The target was the glycine cleavage system H protein from Agaricomycetes, possibly a single domain of it. The site lay across several strands and the neighbouring loops and helical residues, and the binder was an 89-residue helical minibinder.

Target sequence: MFSVLRQVSRTGSFRPRYTEAHEAISFDDSSKLGTVYITDYAQSSLGDVVFVELAKVGEKVEKGDNIGAVESVKAASDIYAPVSGVVKEINEALNSQPGLLNKSPEDKGWLCKIEVSDPSEVESLMTEEQYVEHCKCPGA

Starting binder sequence: SFDFKKLLEMSDKEFMKFFEDNVPLQLATLRQMSNEEMLETAKILKRVYDKHKDGAEESYMKLFVRVGYLLFKKRDPKLGKKFLEVINQ

A model of the two together, with the target as the first chain:
Amino acid sequence: MFSVLRQVSRTGSFRPRYTEAHEAISFDDSSKLGTVYITDYAQSSLGDVVFVELAKVGEKVEKGDNIGAVESVKAASDIYAPVSGVVKEINEALNSQPGLLNKSPEDKGWLCKIEVSDPSEVESLMTEEQYVEHCKCPGA
Amino acid sequence: SFDFKKLLEMSDKEFMKFFEDNVPLQLATLRQMSNEEMLETAKILKRVYDKHKDGAEESYMKLFVRVGYLLFKKRDPKLGKKFLEVINQ
């Protein structure tokens, strides 16, 4: 049950930040929860997803730790923690509907929520504008 | 629940299509098993691997092993290790 829906200002709480490995995090500074997902660019590169390995609730992670994997027939990608913290939620729908990563990667296909221990790590990640530029010249 | 022995009755093409489409069913079936039942299932999966490894596409055979390993390991790391030992015999 939610109590109130409010439009959040673009000054920060839900503006996503990105890794070079195509993970994204939407950080809510009131709850300190970061929602982790893969980008539309990443899902398109993987093709049809058949299995997702999810993190465990309660797991302590450091930025860069392997927290999961996405498997397709044609490719696989490990998922790395974009920030340090504690895994508070996982998207268990991906156990029965891994294709949500293809259909709705940035919304219904979220991977986990991390209670962020150091919010400055979020600020160190790429902005959307930087990520768009990264995708134009990957690996350069 | 799914009977993993049915994978032995499939052609290579049927196996690849079924596996691609039905990982969630296989996961749900494994979740209902005891550790002993999972070890017996690993032997069946080894037979499936051996039946299809030369005719099915390498990408599907790699995925079959990888997904099996991840599912067994999620239950218990020792089961994941045992699964790989069985497959590699």
């Amino acid at each position: 049950m939610f109590s109130v829906l409010r439009q959040v200002s673009r000054t920060g709480s839900f503006r996503p930040r990105y890794t070079e490995a195509h993970e994204a995090i939407s950080f809510d500074d009131s709850s300190k929860l970061g929602t982790v997902y893969i980008t539309d660019y990443a899902q398109s590169s993987l093709g049809d997803v058949v299995f997702v390995e999810l993190a465990k609730v309660g797991e302590k992670v450091e930025k860069g730790d392997n927290i999961g994997a996405v498997e397709s027939v044609k490719a696989a990608s490990d998922i790395y923690a974009p920030v340090s913290g504690v895994v508070k939620e996982i998207n268990e729908a991906l156990n029965s509907q891994p294709g949500l990563l293809n259909k709705s990667p940035e919304d219904k296909g979220w991977l986990c929520k991390i209670e962020v221990s150091d919010p400055s790590e979020v600020e160190s990640l790429m902005t959307e504008e930087q990520y768009v530029e990264h995708c134009k010249c990957p690996g350069a | 629940s799914f009977d993993f022995k049915k994978l032995l009755e499939m052609s290579d093409k049927e196996f690849m299509k079924f596996f691609e489409d039905n990982v969630p069913l296989q996961l749900a079936t494994l979740r209902q098993m005891s550790n002993e039942e999972m070890l017996e299932t690993a032997k069946i999966l080894k037979r499936v691997y051996d039946k299809h490894k030369d005719g099915a596409e390498e990408s599907y055979m790699k995925l079959f092993v990888r997904v099996g390993y991840l599912l067994f390991k999620k239950r218990d790391p020792k089961l994941g290790k045992k699964f790989l030992e069985v497959i590699n015999q």

On the target, hydrophobic Val50, Phe51 and Val73 were accompanied by acidic Glu53, Glu71 and Asp78 and by polar Asn95 and Ser96. The binder met them with helices 2 and 4. All structures and binding effects were computed rather than measured, with variants ranked by a model's score for the interface. Each trial was made from, and compared with, the best design up to that point, called the parent sequence.

## Trial 1: Glu20Val

Glu20Val, in helix 2, ranked better than the starting design and was carried forward. Both side chains lay against the target's Val73, and valine probably suited this nonpolar neighbour better than a carboxylate did. Elsewhere, binder Leu27 switched from target Asn95 to Phe51, while binder Leu71 lost touch with Phe51.

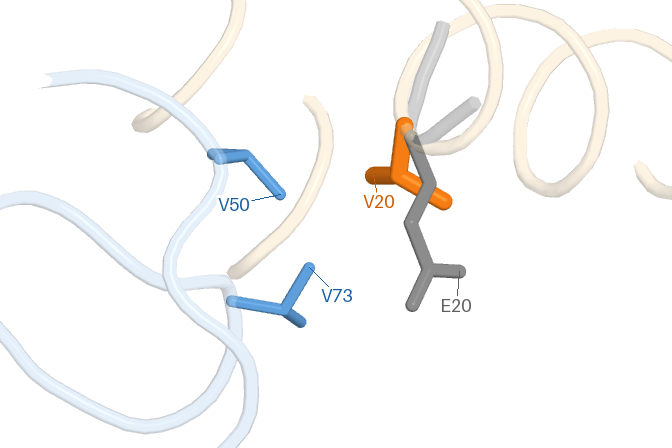
Glu20Val near target Val50 and Val73, with the old side chain in gray, the new one in orange and target residues in blue. Only one of the repeated predictions is pictured each time, with dashes for its possible hydrogen bonds; a bond that most other predictions lack is treated as absent in the text.

## Trial 2: Leu63Pro

Leu63Pro was predicted to be strongly deleterious and was dropped. From helix 4, the leucine had nestled against target Val50, Ser72 and Val73, whereas the variant could not be placed reliably on the target. Proline lacks the amide hydrogen that a helix needs, so it may have distorted the backbone as well as removing hydrophobic bulk.

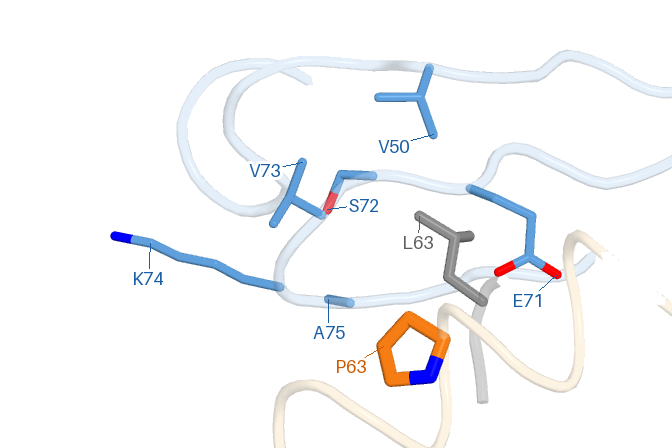
Leu63Pro with nearby target residues, including Val50, Ser72 and Val73.

## Trial 3: Leu27Val/Arg31Gln

Leu27Val/Arg31Gln, both in helix 2, scored above the parent sequence and replaced it. Val27 kept the contact with target Phe51, while Gln31 had no consistent partner where arginine had met target Asn95. Binder Leu71 also returned to Phe51. A smaller residue at 27 may have eased the fit around that ring, but neither mutation was tested alone.

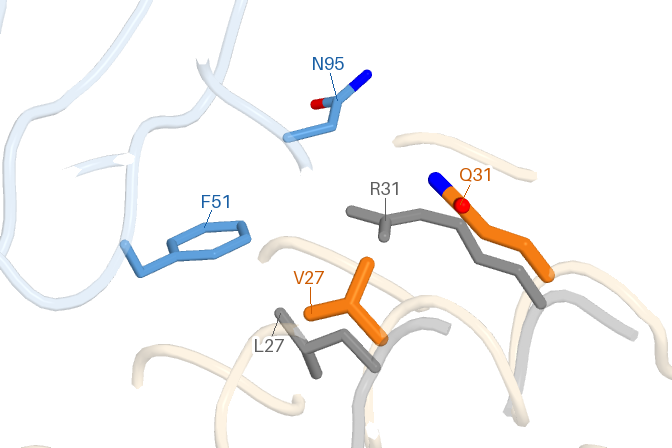
Leu27Val/Arg31Gln beside target Phe51 and Asn95.

## Trial 4: Val23Thr

Val23Thr ranked far worse, so valine stayed. This helix 2 residue had rested against target Val50 and Phe51, and with threonine the binding mode became uncertain. The two side chains are almost the same shape, which suggests that the cost came from putting a hydroxyl into a hydrophobic contact.

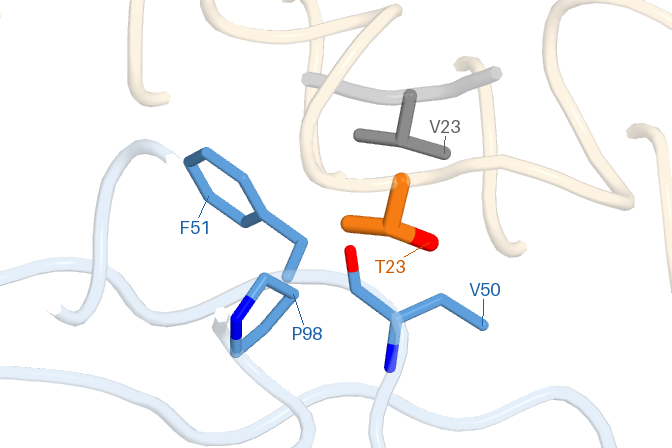
Val23Thr laid onto the parent sequence's pose, with target Val50, Phe51 and Pro98.

## Trial 5: Leu63Met/Arg66Asp

The helix 4 pair Leu63Met/Arg66Asp was predicted to weaken binding greatly and was not kept. Arg66 had formed salt bridges with target Glu71 and Asp78; aspartate lost both and set a negative charge close to Glu71. Met63 still reached target Val50 and Val73 but not Ser72, and binder Val67 gained a contact with Glu71. Charge reversal seemed the likelier cause, although the two effects were not separated.

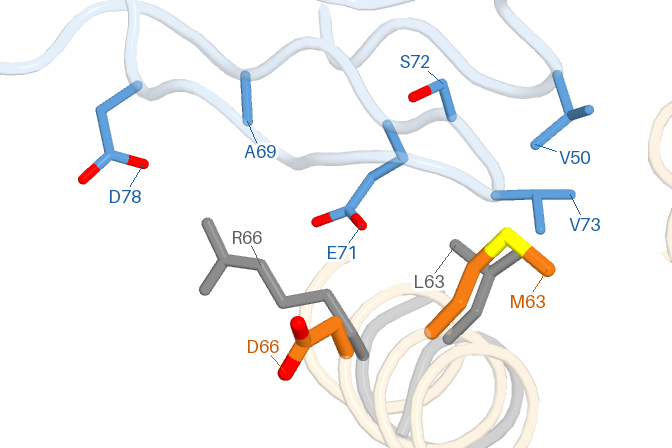
Leu63Met/Arg66Asp among target residues including Val50, Glu71, Val73 and Asp78.

## Trial 6: Val67Tyr

With Val67Tyr, the design scored far below the parent sequence and was discarded. The valine, in helix 4, had sat against target Phe51, and no dependable arrangement emerged for the variant. A large phenol ring probably could not fit in the space that valine had occupied.

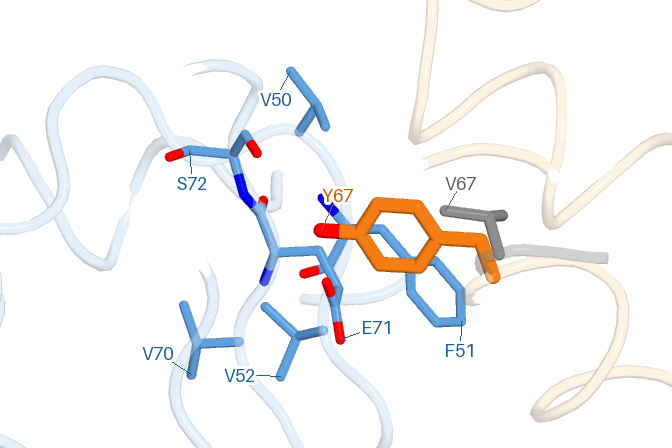
Val67Tyr overlaid on the parent sequence's pose, near target Val50, Phe51 and Glu71.

## Trial 7: Val20Met/Pro24Phe

Val20Met/Pro24Phe was far inferior by the score, and neither mutation was retained. In helix 2, Val20 had contacted target Val73, and Pro24 had met target Ser96 and Pro98. The variant's position on the target was uncertain. Both replacements were larger, so crowding was plausible, but it could not be assigned to either one.

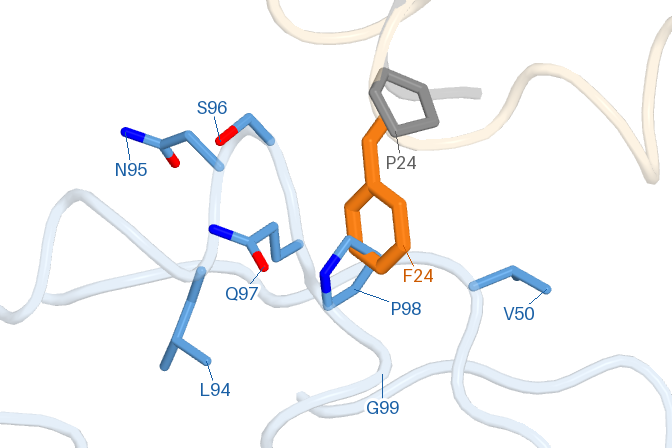
Pro24Phe laid onto the parent sequence's pose, with target Val50 and the stretch from Leu94 to Gly99.

## Trial 8: Val20Lys

Val20Lys ranked worse, leaving the parent sequence unchanged. Lysine preserved the contact with target Val73 and added a salt bridge to target Asp48, so the contacts alone did not explain the decline. Since valine outranked both glutamate and lysine here, a charge of either sign may have been costly beside Val73.

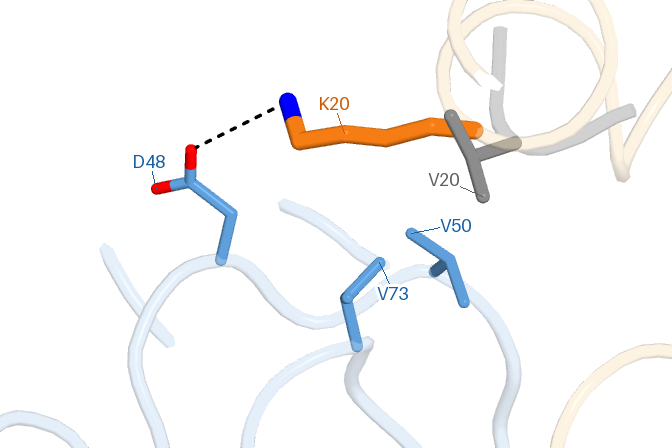
Val20Lys with target Asp48, Val50 and Val73.

## Trial 9: Thr29Ser/Ser59Asn

Thr29Ser/Ser59Asn was predicted to be roughly neutral and was not adopted. Position 29, in helix 2, had no lasting contact with the target in either form. In helix 4, Ser59 had only grazed target Val73, and Asn59 brushed both Val73 and the target's Lys74. These modest polar exchanges apparently mattered little at the periphery.

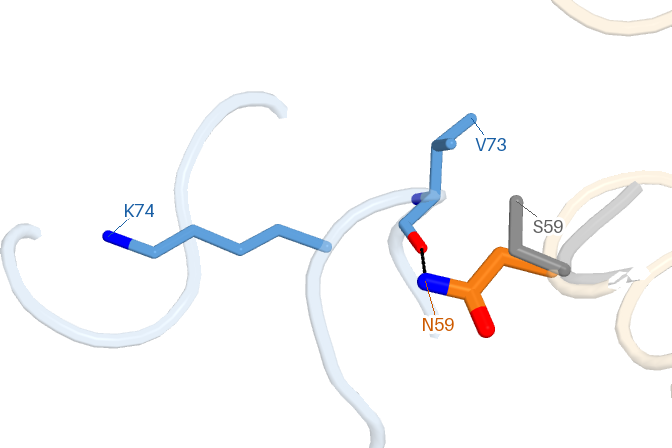
Ser59Asn next to target Val73 and Lys74.

## Trial 10: Lys74His

Lys74His, in the binder's helix 4, was predicted to strengthen binding and entered the parent sequence. Histidine gave up lysine's hydrogen bond to the backbone of target Leu54, formed one to target Glu53 and leaned against target Lys56. A backbone hydrogen bond to Lys56 persisted. The added packing, or less positive charge near Lys56, may have accounted for the gain.

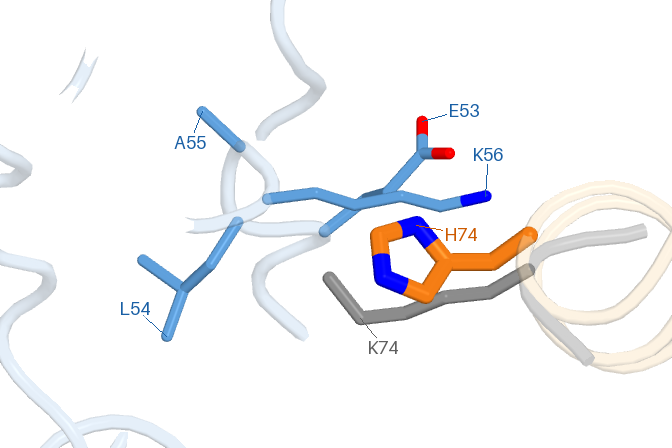
Lys74His alongside target Glu53, Leu54, Ala55 and Lys56.

## Trial 11: Leu71Val

Leu71Val was superior by the score and was carried forward. Both residues touched target Phe51 from helix 4, so the contacts offered no clear explanation. The shorter side chain may simply have fitted more easily among the other binder residues around the ring.

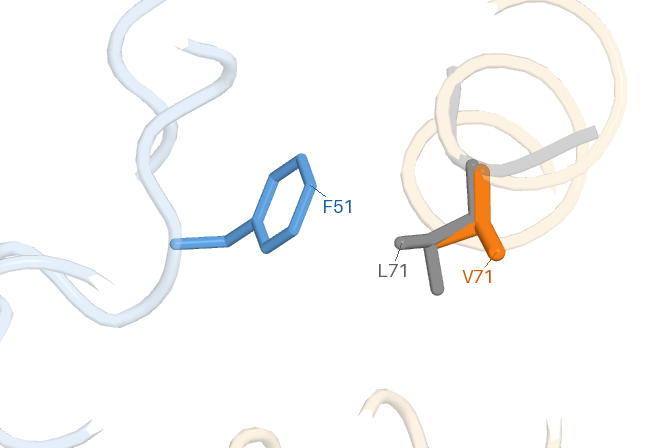
Leu71Val beside target Phe51.

## Trial 12: Ser59Trp

Ser59Trp ranked far worse and was set aside. Serine had made only glancing contact with target Val73, yet the tryptophan variant had no well-defined placement. Asparagine had been tolerated at this helix 4 position, which pointed to the bulk of the indole as the likely problem.

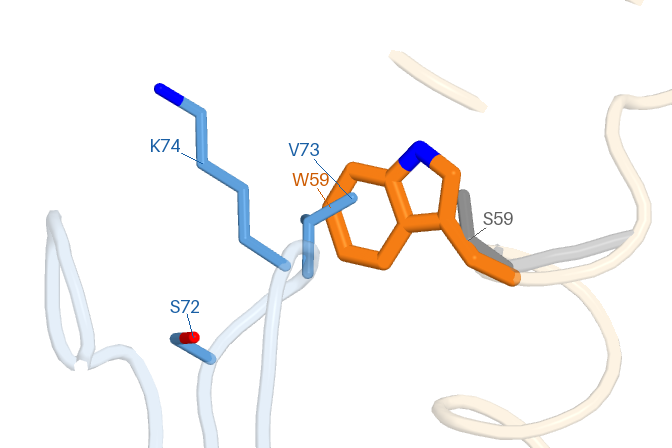
Ser59Trp superimposed on the parent sequence's pose, with target Ser72, Val73 and Lys74.

## Trial 13: Leu70Gly

Leu70Gly scored far below the parent sequence, which was retained. The leucine had spanned target Phe51 and Glu71, and without it the complex could not be modelled with confidence. Glycine offered no side chain to cover that surface and may also have loosened helix 4.

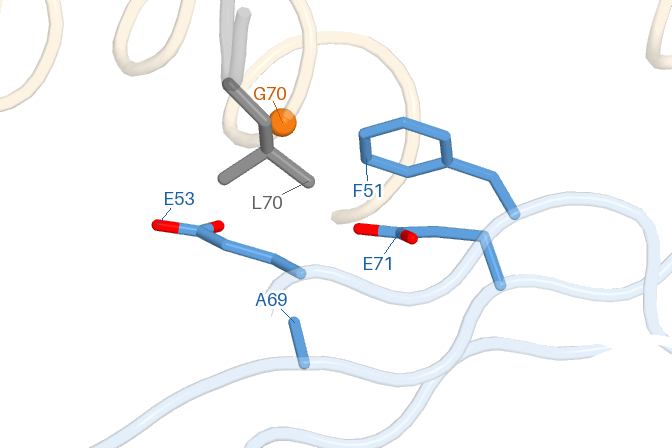
Leu70Gly with target Phe51, Glu53, Ala69 and Glu71.

## Trial 14: Leu63Ser

Leu63Ser was predicted to be highly deleterious and was rejected. Where leucine had engaged target Val50, Ser72 and Val73, the small polar serine left the binder without a reliable docking position. Serine disturbs a helix much less than proline does, so lost hydrophobic packing was a plausible cause common to both results.

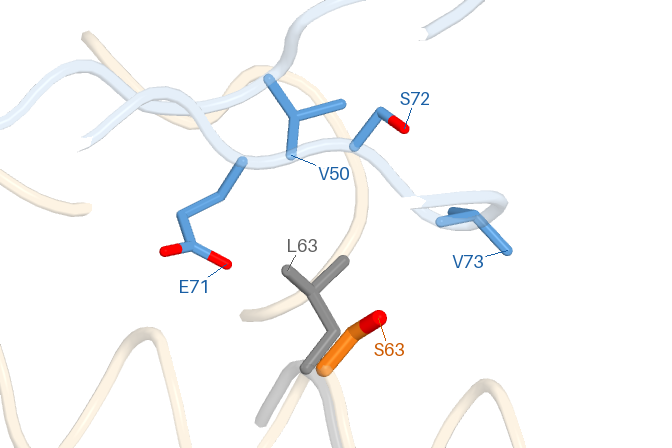
Leu63Ser laid onto the parent sequence's pose, near target Val50, Glu71, Ser72 and Val73.

## Trial 15: Leu70Phe

Leu70Phe proved far inferior by the score, and leucine was kept. Phenylalanine still met target Phe51 but contacted Glu53 in place of Glu71. Binder Val71 lost its contact with Phe51, and binder Lys73 lost its salt bridge to Glu53. The larger, rigid ring appeared to fit only at the expense of its helix 4 neighbours.

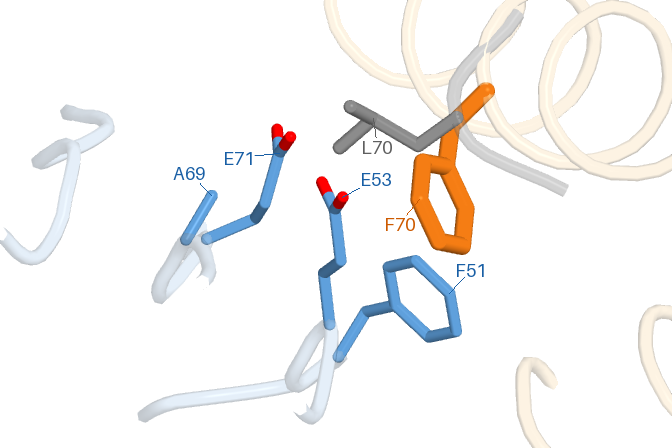
Leu70Phe among target Phe51, Glu53, Ala69 and Glu71.

## Trial 16: Arg66Val

Arg66Val was predicted to weaken binding sharply and was not carried forward. Arginine had lain along target Glu71 and paired with both Glu71 and Asp78, whereas the valine variant gave no trustworthy model of the complex. Valine introduced no repelling charge, suggesting that losing arginine's reach and salt bridges was costly in itself.

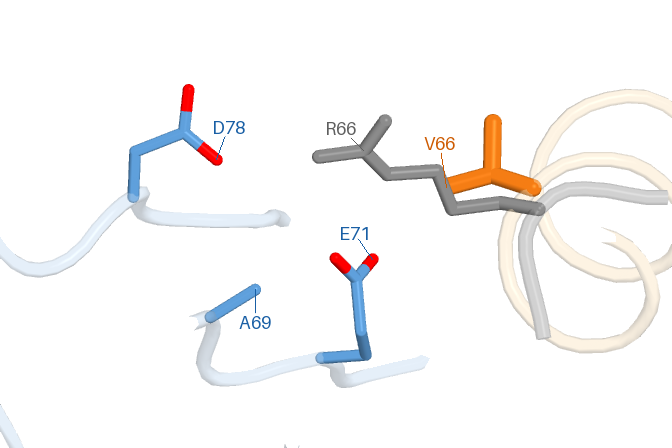
Arg66Val overlaid on the parent sequence's pose, with target Ala69, Glu71 and Asp78.

## The final design and what the predictions favored

The best design was the one from trial 11, carrying Glu20Val/Leu27Val/Arg31Gln/Leu71Val/Lys74His. It ranked far better than the start, and its interface was predicted with confidence.

Final binder sequence: SFDFKKLLEMSDKEFMKFFVDNVPLQVATLQQMSNEEMLETAKILKRVYDKHKDGAEESYMKLFVRVGYLVFKHRDPKLGKKFLEVINQ

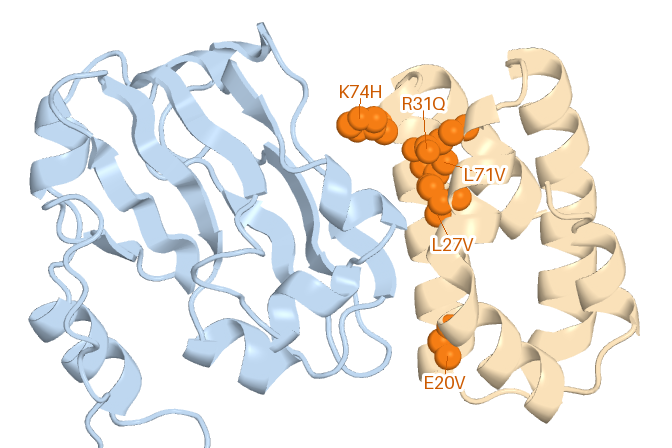
The whole final complex, with the target in pale blue, the binder in pale orange and side chains that differ from the start as orange spheres.

The predictions favored closely fitted aliphatic side chains over the target's hydrophobic patch. Binder valines at 23, 27, 67 and 71 joined Leu70 around target Phe51. Binder Leu63 covered target Val50, Ser72 and Val73, with binder Val20 and the untested Tyr60 also meeting Val73. Binder Pro24 lay against target Ser96 and Pro98.

Beside that patch, the predictions favored complementary charge, most clearly a long, basic side chain at binder position 66 facing target Glu71 and Asp78. Binder Lys73 paired with target Glu53 but was never varied. Histidine was preferred to lysine at binder position 74, next to target Lys56, although its hydrogen bond to Glu53 was absent from the final model.

By the same predictions, the changes to avoid in the binder were charge at 20, a hydroxyl at 23, proline or serine at 63, loss of the arginine at 66, glycine at 70, and aromatic bulk at 59, 67 or 70. Enlarging 20 and 24 together was also disfavored. Across this site, matching the size of a side chain to its space appeared to matter alongside making it hydrophobic.